The starting design is a nanobody set against a Rap1a immunity protein domain-containing protein from Paraburkholderia.

Target: MAVFATQIEGLKMRVSKFALALLTACFTLNASAEMTAAQYKLWAHTDNNSVYAAYITGTINALGWANGDLVSKKRPPLFCPPQNLAIGNQNVYPLLDQFFTNHPSISDDFPIGLAILRTLQAAFPC

Starting nanobody: QVQLVESGGGLVQAGGSLRLSCAASGSNVSNYRMGWYRQAPGKQRELVAAIVMKVVTLYADSVKGRFTLSRDNAKNTVYLQMNSLKPEDTAVYYCNVKSRGSYWGQGTQVTVSS

Predicted complex (target, then binder):
């Protein structure tokens, strides 16, 4: 009688462990792909070829194309930089760092894409 | 209302140096974008250097490492130190302040001879 109860409890524990592993995997699979302010502050400057540096570059380029599309359609642009100023990581990093200095209450989870947009608008108002 | 007085332009040989000054008068201009633009004959006015977001200095690629922008808040004055000057730096240099509107100086000629 005790042997059958131990076998049944062992099976329940194995099924429970598989269910817990599946739930944990689902939580990890739901991790946001959006780069955060915390990730930027810790890692964006640490490696020239980092995934974080590439994310910043891609965001800057996408915002630049969106701005150019608006101008081409005679619509108000998102921000108004000088025409001869290249907007890239080297220009944006010091601006973005100053944006966070000016807004110390911004949470660690703040989306870096929104922070970049707000930074460019603050630096280059229309 | 902001008024801008530029000085320090002139004729210099290639490889030489000049220092431009722009004194701003009017209320509290230290919180605005201040900088220098230039215009060569037949070309559009282009950025040279600017201070944005109070403290961040930006440079055109063509002048990085040769030009230095600085500000004296006590005098409401910005300076452009131009080193290793090239003939292609020949232009009229304009001081600019951006607030709600855009304010421009009269311009100072810089001529770099070969």
């Amino acid at each position: 009688m005790a042997v059958f109860a131990t076998q049944i409890e062992g099976l329940k524990m194995r099924v429970s462990k598989f269910a817990l592993a599946l739930l944990t995997a689902c939580f990890t699979l739901n991790a946001s792909a959006e780069m955060t302010a915390a990730q930027y502050k810790l890692w964006a400057h640490t490696d020239n070829n980092s995934v974080y540096a590439a994310y910043i570059t891609g965001t800057i380029n996408a915002l630049g194309w969106a701005n150019g599309d608006l101008v081409s359609k005679k619509r108000p642009p998102l921000f108004c930089p000088p025409q001869n100023l290249a907007i890239g990581n080297q220009n944006v990093y010091p601006l973005l760092d100053q944006f966070f200095t000016n807004h110390p209450s911004i949470s660690d989870d703040f989306p870096i894409g929104l922070a970049i947009l707000r930074t460019l608008q603050a630096a280059f108002p229309c | 209302q902001v008024q801008l007085v530029e000085s320090g332009g002139g004729l210099v040989q290639a490889g030489g140096s000049l220092r431009l000054s722009c004194a701003a008068s009017g209320s509290n201009v230290s919180n605005y974008r201040m900088g220098w633009y230039r215009q060569a004959p037949g070309k559009q006015r282009e950025l040279v250097a600017a201070i944005v977001m109070k403290v961040v200095t930006l440079y055109a690629d063509s002048v990085k490492g040769r030009f230095t922008l600085s500000r004296d808040n006590a005098k409401n004055t910005v300076y452009l130190q131009m080193n290793s000057l090239k003939p292609e730096d020949t232009a009229v240099y304009y001081c600019n302040v951006k607030s709600r509107g855009s304010y421009w100086g009269q311009g100072t000629q810089v001529t770099v001879s070969s």

Residues are numbered sequentially along each chain, without an antibody numbering scheme. All structures here are models, and their effects on binding are estimates that no experiment has tested.

The nanobody leans mainly on CDR2. Its V52, M53, V55, V56 and L58 meet a largely nonpolar target surface made of helical residues P94, L95, Q98, F99, A122 and A123, plus loop residue F124. Alongside, framework residues E46 and L47 rest on the target loop holding P82, N84 and L85, with a backbone hydrogen bond between L47 and N84.

The first variant pairs R33Y in CDR1 with K98R in CDR3. R33 only grazes target P82 and F124, while K98 brushes P125 and C126. Predicted affinity rises, and this becomes the working design. R98 hydrogen-bonds to the backbone of target C80 and P125, and Y33 lightly touches A123, F124 and P125. Binder Y32 also gains contact and a backbone hydrogen bond with A122, though V56 loses P94. Arginine's branched tip suits backbone carbonyls, a plausible benefit, but neither mutation is tested alone.

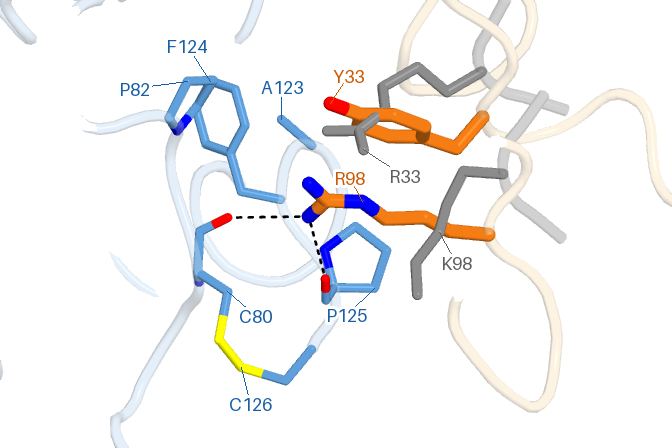
K98R and R33Y near target C80, P82 and A123 to C126, with old side chains gray, new ones orange and target residues blue. Dashes in these pictures mark polar contacts in a single prediction; the description keeps to bonds found in a majority of the models.

Next come Y32V and V52I. Y32 hydrogen-bonds to target A122, and V52 sits against A123. Predicted binding is much weaker, and the model cannot place the nanobody reliably. Valine lacks tyrosine's hydroxyl, while isoleucine may crowd the close fit at A123.

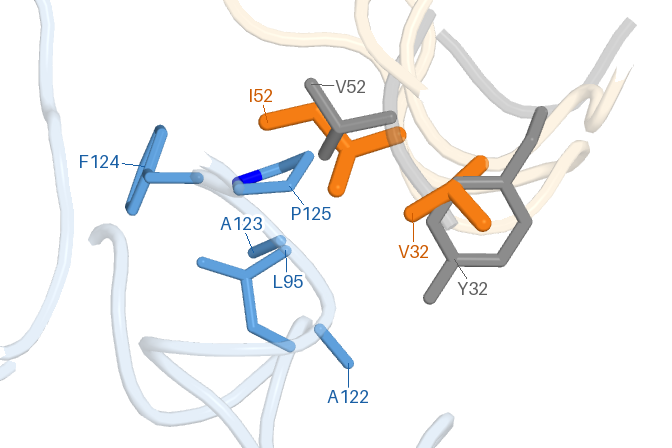
V52I and Y32V beside target L95 and A122 to P125.

Y32F, V56T, L58M and R98I together change the residues touching target A122, L95 and Q98, F124, and the C80 and P125 backbone, respectively. The predicted effect is strongly negative, with no dependable binding arrangement. Neither phenylalanine nor isoleucine can make side-chain hydrogen bonds, which may contribute.

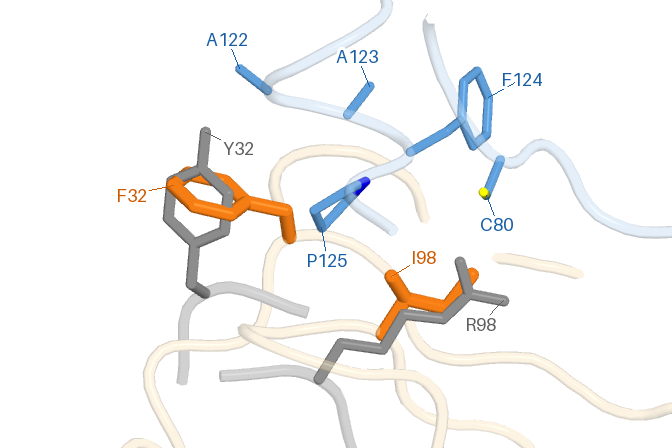
Y32F and R98I near target C80 and A122 to P125.

M53A and V56A trim two CDR2 side chains. M53 spans target L95, Q98, F99, A122 and A123, and V56 adjoins it over L95 and Q98. Predicted affinity falls sharply, and the complex becomes uncertain. Alanines probably leave too much of this nonpolar surface uncovered.

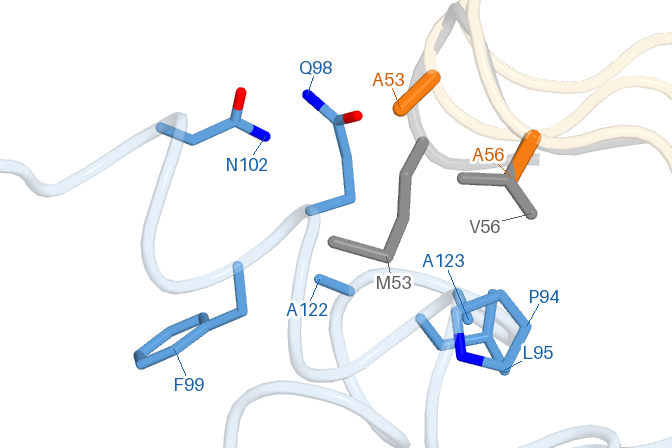
M53A and V56A overlaid on the working design's pose, near target P94, L95, Q98, F99, A122 and A123.

Another variant combines Y32E, at the contact with target A122, and M53I, in the middle of the helical patch. Predicted binding is reduced. E32 makes no lasting contact, while I53 keeps L95, Q98, A122 and A123 but misses F99. Either loss could matter, as could isoleucine's branching close to the backbone.

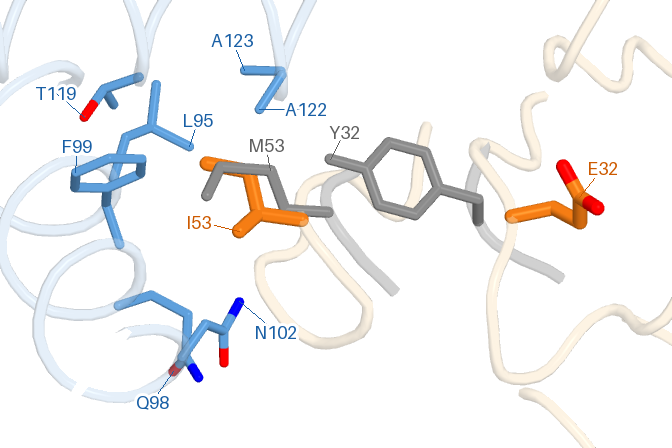
M53I and Y32E with target L95, Q98, F99, A122 and A123.

Y32S, V55A, L58Q and R98Y replace side chains that meet target A122, Q98, F124 and the C80 and P125 backbone, in that order. The set is predicted to diminish binding greatly, and no convincing pose emerges. A polar glutamine beside F124 and the loss of arginine are both plausible costs.

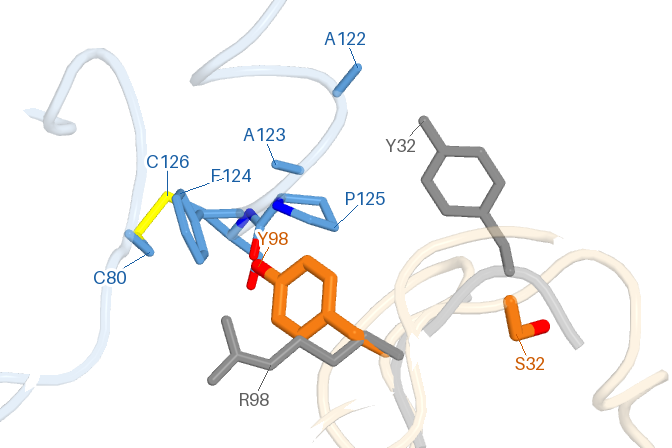
R98Y and Y32S laid onto the working design's pose, by target C80 and A122 to C126.

V52G removes the side chain resting on target A123, and S102R enlarges a CDR3 residue that has no persistent contact. Predicted binding is far weaker, with the nanobody's position unresolved. Glycine could leave a gap and loosen CDR2, or the bulky arginine could interfere.

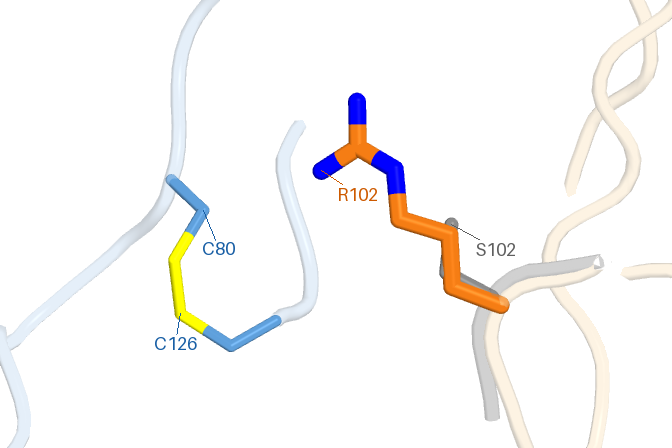
S102R superimposed on the working design's pose, near target C80 and C126.

Y32F and R98I return, now with V52Y and V56Q. The first two alter the hydrogen-bond partners of target A122, C80 and P125, and the others replace valines on A123, L95 and Q98. Predicted affinity drops steeply, and the model settles on no clear complex. Besides the missing hydrogen-bonding groups, a tyrosine may be too large for position 52.

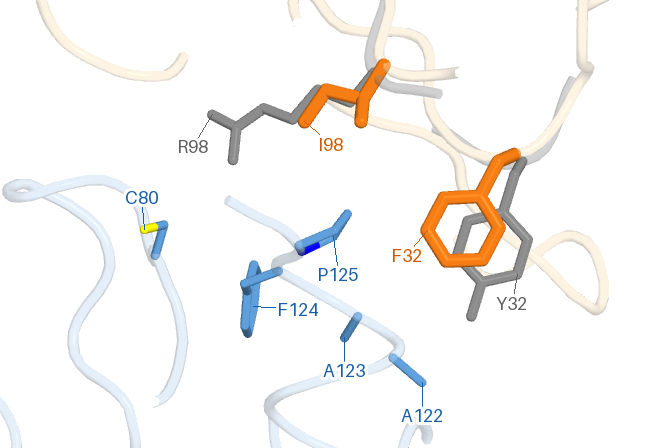
R98I and Y32F in an overlay on the working design's pose, with target C80 and A122 to P125.

V52L and M53R change neighbors that share target A123, with M53 also reaching L95, Q98, F99 and A122. The predicted effect is heavily negative, and the docking is unreliable. Burying arginine's charge among mostly nonpolar residues is probably costly, and leucine may fit poorly too.

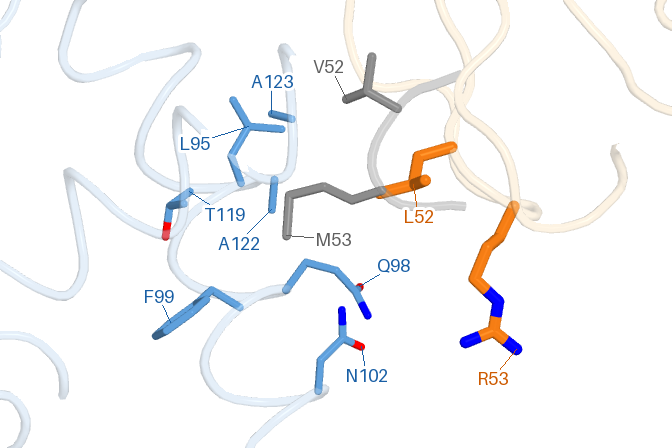
M53R and V52L placed on the working design's pose, among target L95, Q98, F99, A122 and A123.

The next variant carries Y32F, Y33K, V56L and L58N. The tyrosines lie along target A122 to P125, V56 covers L95 and Q98, and L58 meets F124. Predicted binding is greatly reduced, leaving no trustworthy pose to inspect. Lysine and asparagine bring polar groups to nonpolar partners, one possible explanation.

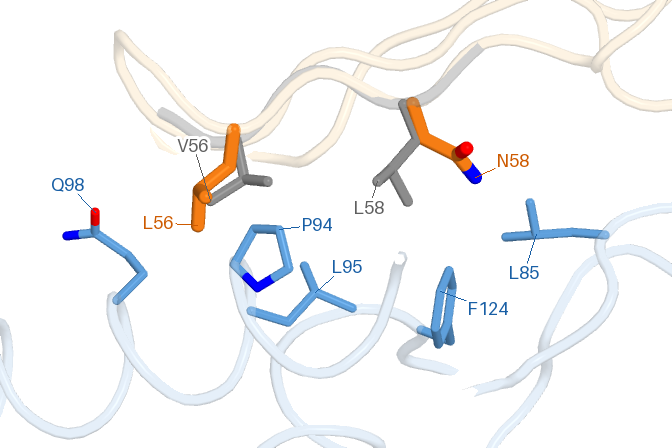
V56L and L58N overlaid on the working design's pose, near target L85, P94, L95, Q98 and F124.

Y32I and Y33M replace the rings beside target A122 to P125, while M53P and V56Q alter the cover over L95 and Q98. Predicted affinity falls a long way, and the nanobody finds no well-defined seat. Proline has little of methionine's reach and may distort CDR2, though any of the four could contribute.

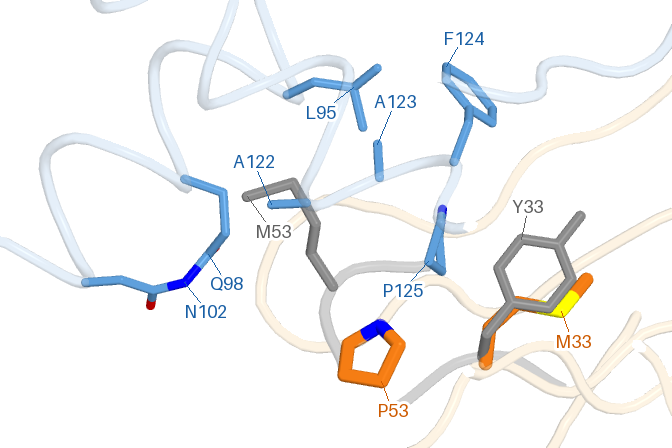
M53P and Y33M laid onto the working design's pose, with target L95, Q98, N102 and A122 to P125.

V56I enlarges the residue on target L95 and Q98, and R98P replaces the arginine bonded to the C80 and P125 backbone. Together they are predicted to diminish binding severely, with the pose left in doubt. Proline cannot donate hydrogen bonds and restricts the loop, making it the likelier culprit.

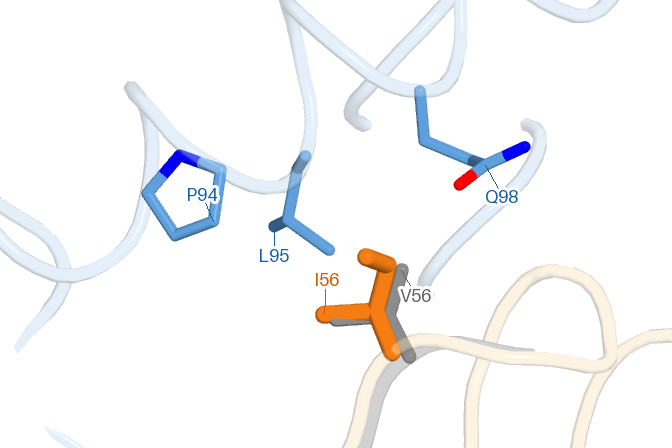
V56I next to target P94, L95 and Q98.

Two threonines follow, V56T at the contact with target L95 and Q98, and S102T at a binder position with no regular partner. Predicted binding is weaker. T56 keeps L95 but loses Q98, and T102 just reaches C126. Exchanging a methyl for a hydroxyl probably makes position 56 a poorer match for this surface.

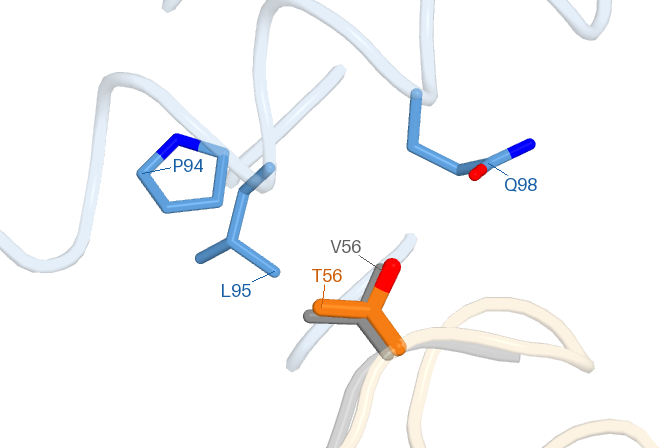
V56T facing target P94, L95 and Q98.

V52A shortens the side chain against target A123, and R98L swaps out the hydrogen-bond donor to C80 and P125. Predicted affinity falls markedly, and no credible arrangement remains. The pair likely gives up both a close nonpolar fit and a polar anchor.

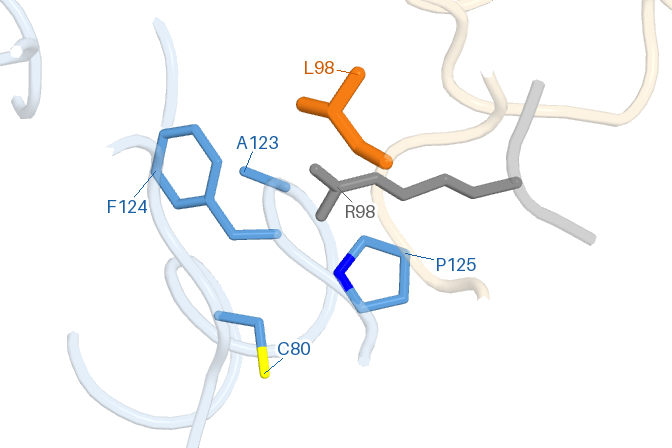
R98L superimposed on the working design's pose, near target C80 and A123 to P125.

V55D and V56L change adjacent valines, both touching target Q98, with V56 also on L95. Predicted binding is improved, and this becomes the working design. L56 covers P94 as well as L95 and Q98, while D55 only skims Q98. Elsewhere, M53 gains a backbone hydrogen bond with target N102, L58 reaches L95, and L47 loses L85. Leucine's extra reach may explain the gain, although the aspartate could help and V56L also appeared in an earlier set that fared badly.

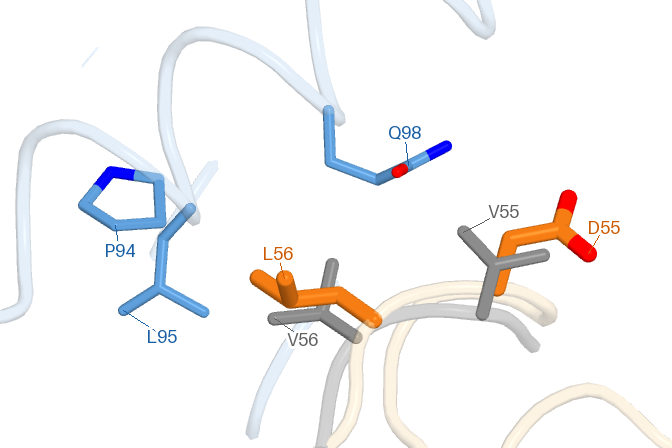
V56L and V55D beside target P94, L95 and Q98.

On this background come M34V and M53L. M34 stays clear of the target, while M53 touches L95, Q98, A122 and A123 and bonds with N102. The predicted effect is negative. L53 keeps all those interactions and V34 remains out of contact, but L58 loses L95. The contacts explain little here, and position 34 may act through the nanobody's own fold.

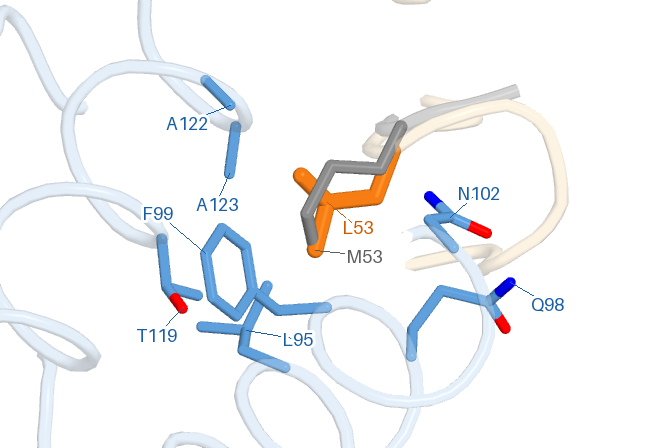
M53L among target L95, Q98, F99, N102, T119, A122 and A123.

Y33I, L58R, R98P and S102D arrive together. Y33 and R98 now both rest on target P125, with R98 retaining its hydrogen bonds, while L58 meets L95 and F124 and S102 grazes C126. Predicted binding is drastically reduced, and the model offers no firm placement. Losing the arginine at 98 and putting a charge against L95 and F124 could each be damaging.

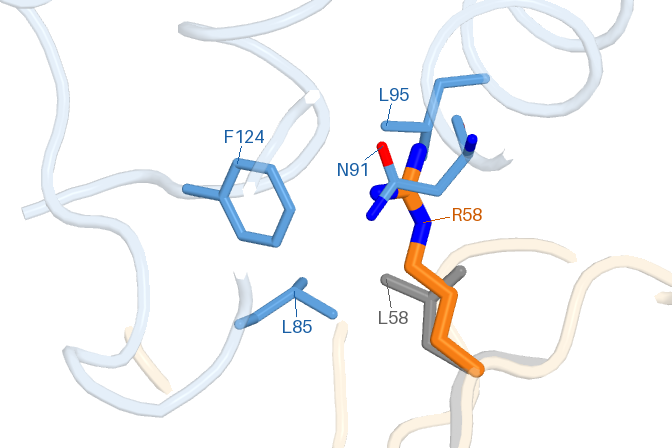
L58R overlaid on the working design's pose, near target L85, N91, L95 and F124.

S30G, N31D and Y32K rewrite part of CDR1, accompanied by M53L in the helical patch. S30 and N31 make no sustained contact, and Y32 by now only brushes target A122. The combination is predicted to boost binding and becomes the working design. None of the three new CDR1 residues holds the target, L53 keeps methionine's contacts, and the contacts of binder Y37 with P82 and L58 with L95 disappear. This does not account for the gain. Since M53L lost ground when paired with M34V, its partners seem to matter, perhaps through loop shape or charge.

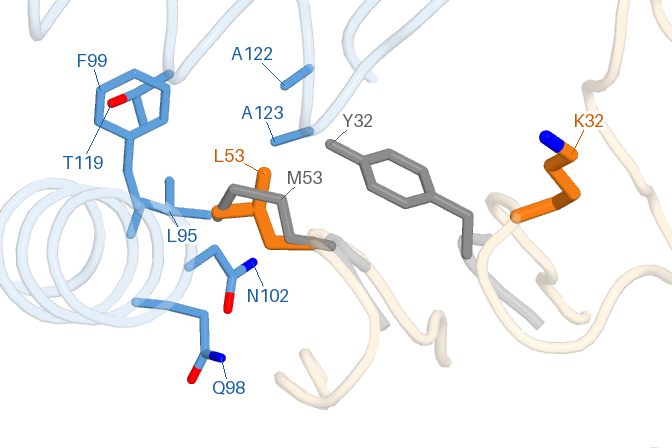
M53L and Y32K with target L95, Q98, F99, N102, A122 and A123.

V52I and L56D alter the residue on target A123 and the leucine spanning P94, L95 and Q98. Predicted affinity falls sharply, without a reliable pose. Aspartate is short and charged, probably a poor replacement on that surface, and V52I again appears in a variant that loses its footing.

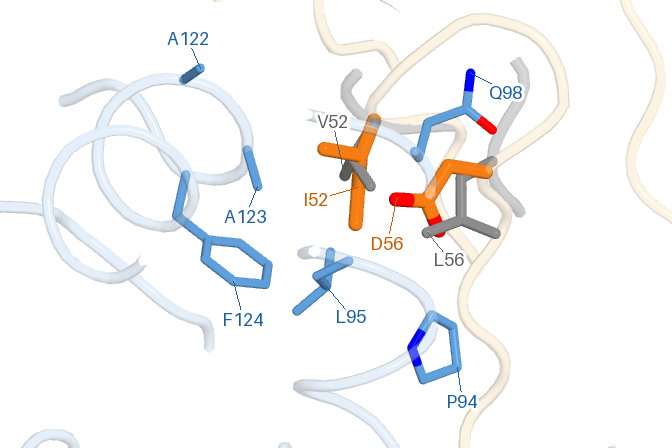
V52I and L56D laid onto the working design's pose, near target P94, L95, Q98 and A122 to F124.

The best design overall therefore carries S30G, N31D, Y32K, R33Y, M53L, V55D, V56L and K98R. Its predicted binding is much stronger than that of the starting nanobody, although the modeled interface is only moderately certain.

Final nanobody: QVQLVESGGGLVQAGGSLRLSCAASGSNVGDKYMGWYRQAPGKQRELVAAIVLKDLTLYADSVKGRFTLSRDNAKNTVYLQMNSLKPEDTAVYYCNVRSRGSYWGQGTQVTVSS

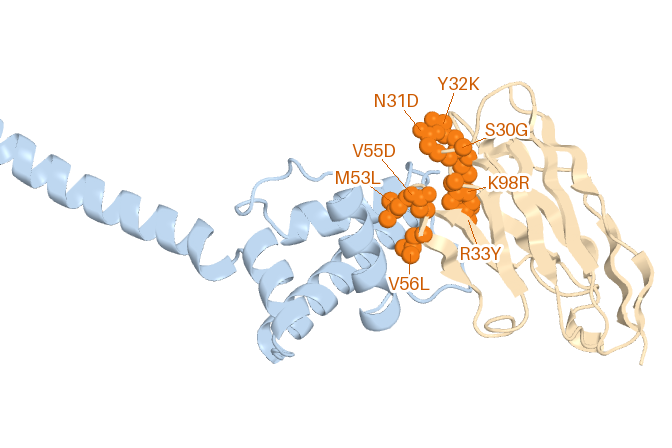
The whole final complex, with the target pale blue, the binder pale orange and side chains that differ from the start as orange spheres.

For this target, the predictions favor a nonpolar CDR2 face of well-matched sizes: valine at 52 against target A123, leucine or methionine at 53 across L95, Q98, A122 and A123, leucine at 56 over P94, L95 and Q98, and leucine at 58 against F124. Beside it, they favor arginine at binder position 98 to hydrogen-bond with the C80 and P125 backbone, and tyrosine at 33 resting on P125. Framework E46 and L47 hold the loop at target P82 and N84, though neither was varied. Charge is tolerated at the rim, as binder K32 and D55 show.

The predictions argue against shrinking the central side chains, placing polar or charged groups at 53, 56 or 58, and replacing V52 or R98. Every variant that changed either of those last two residues fared far worse, but each carried other mutations too, so these preferences rest on combinations and remain inferences for any single position.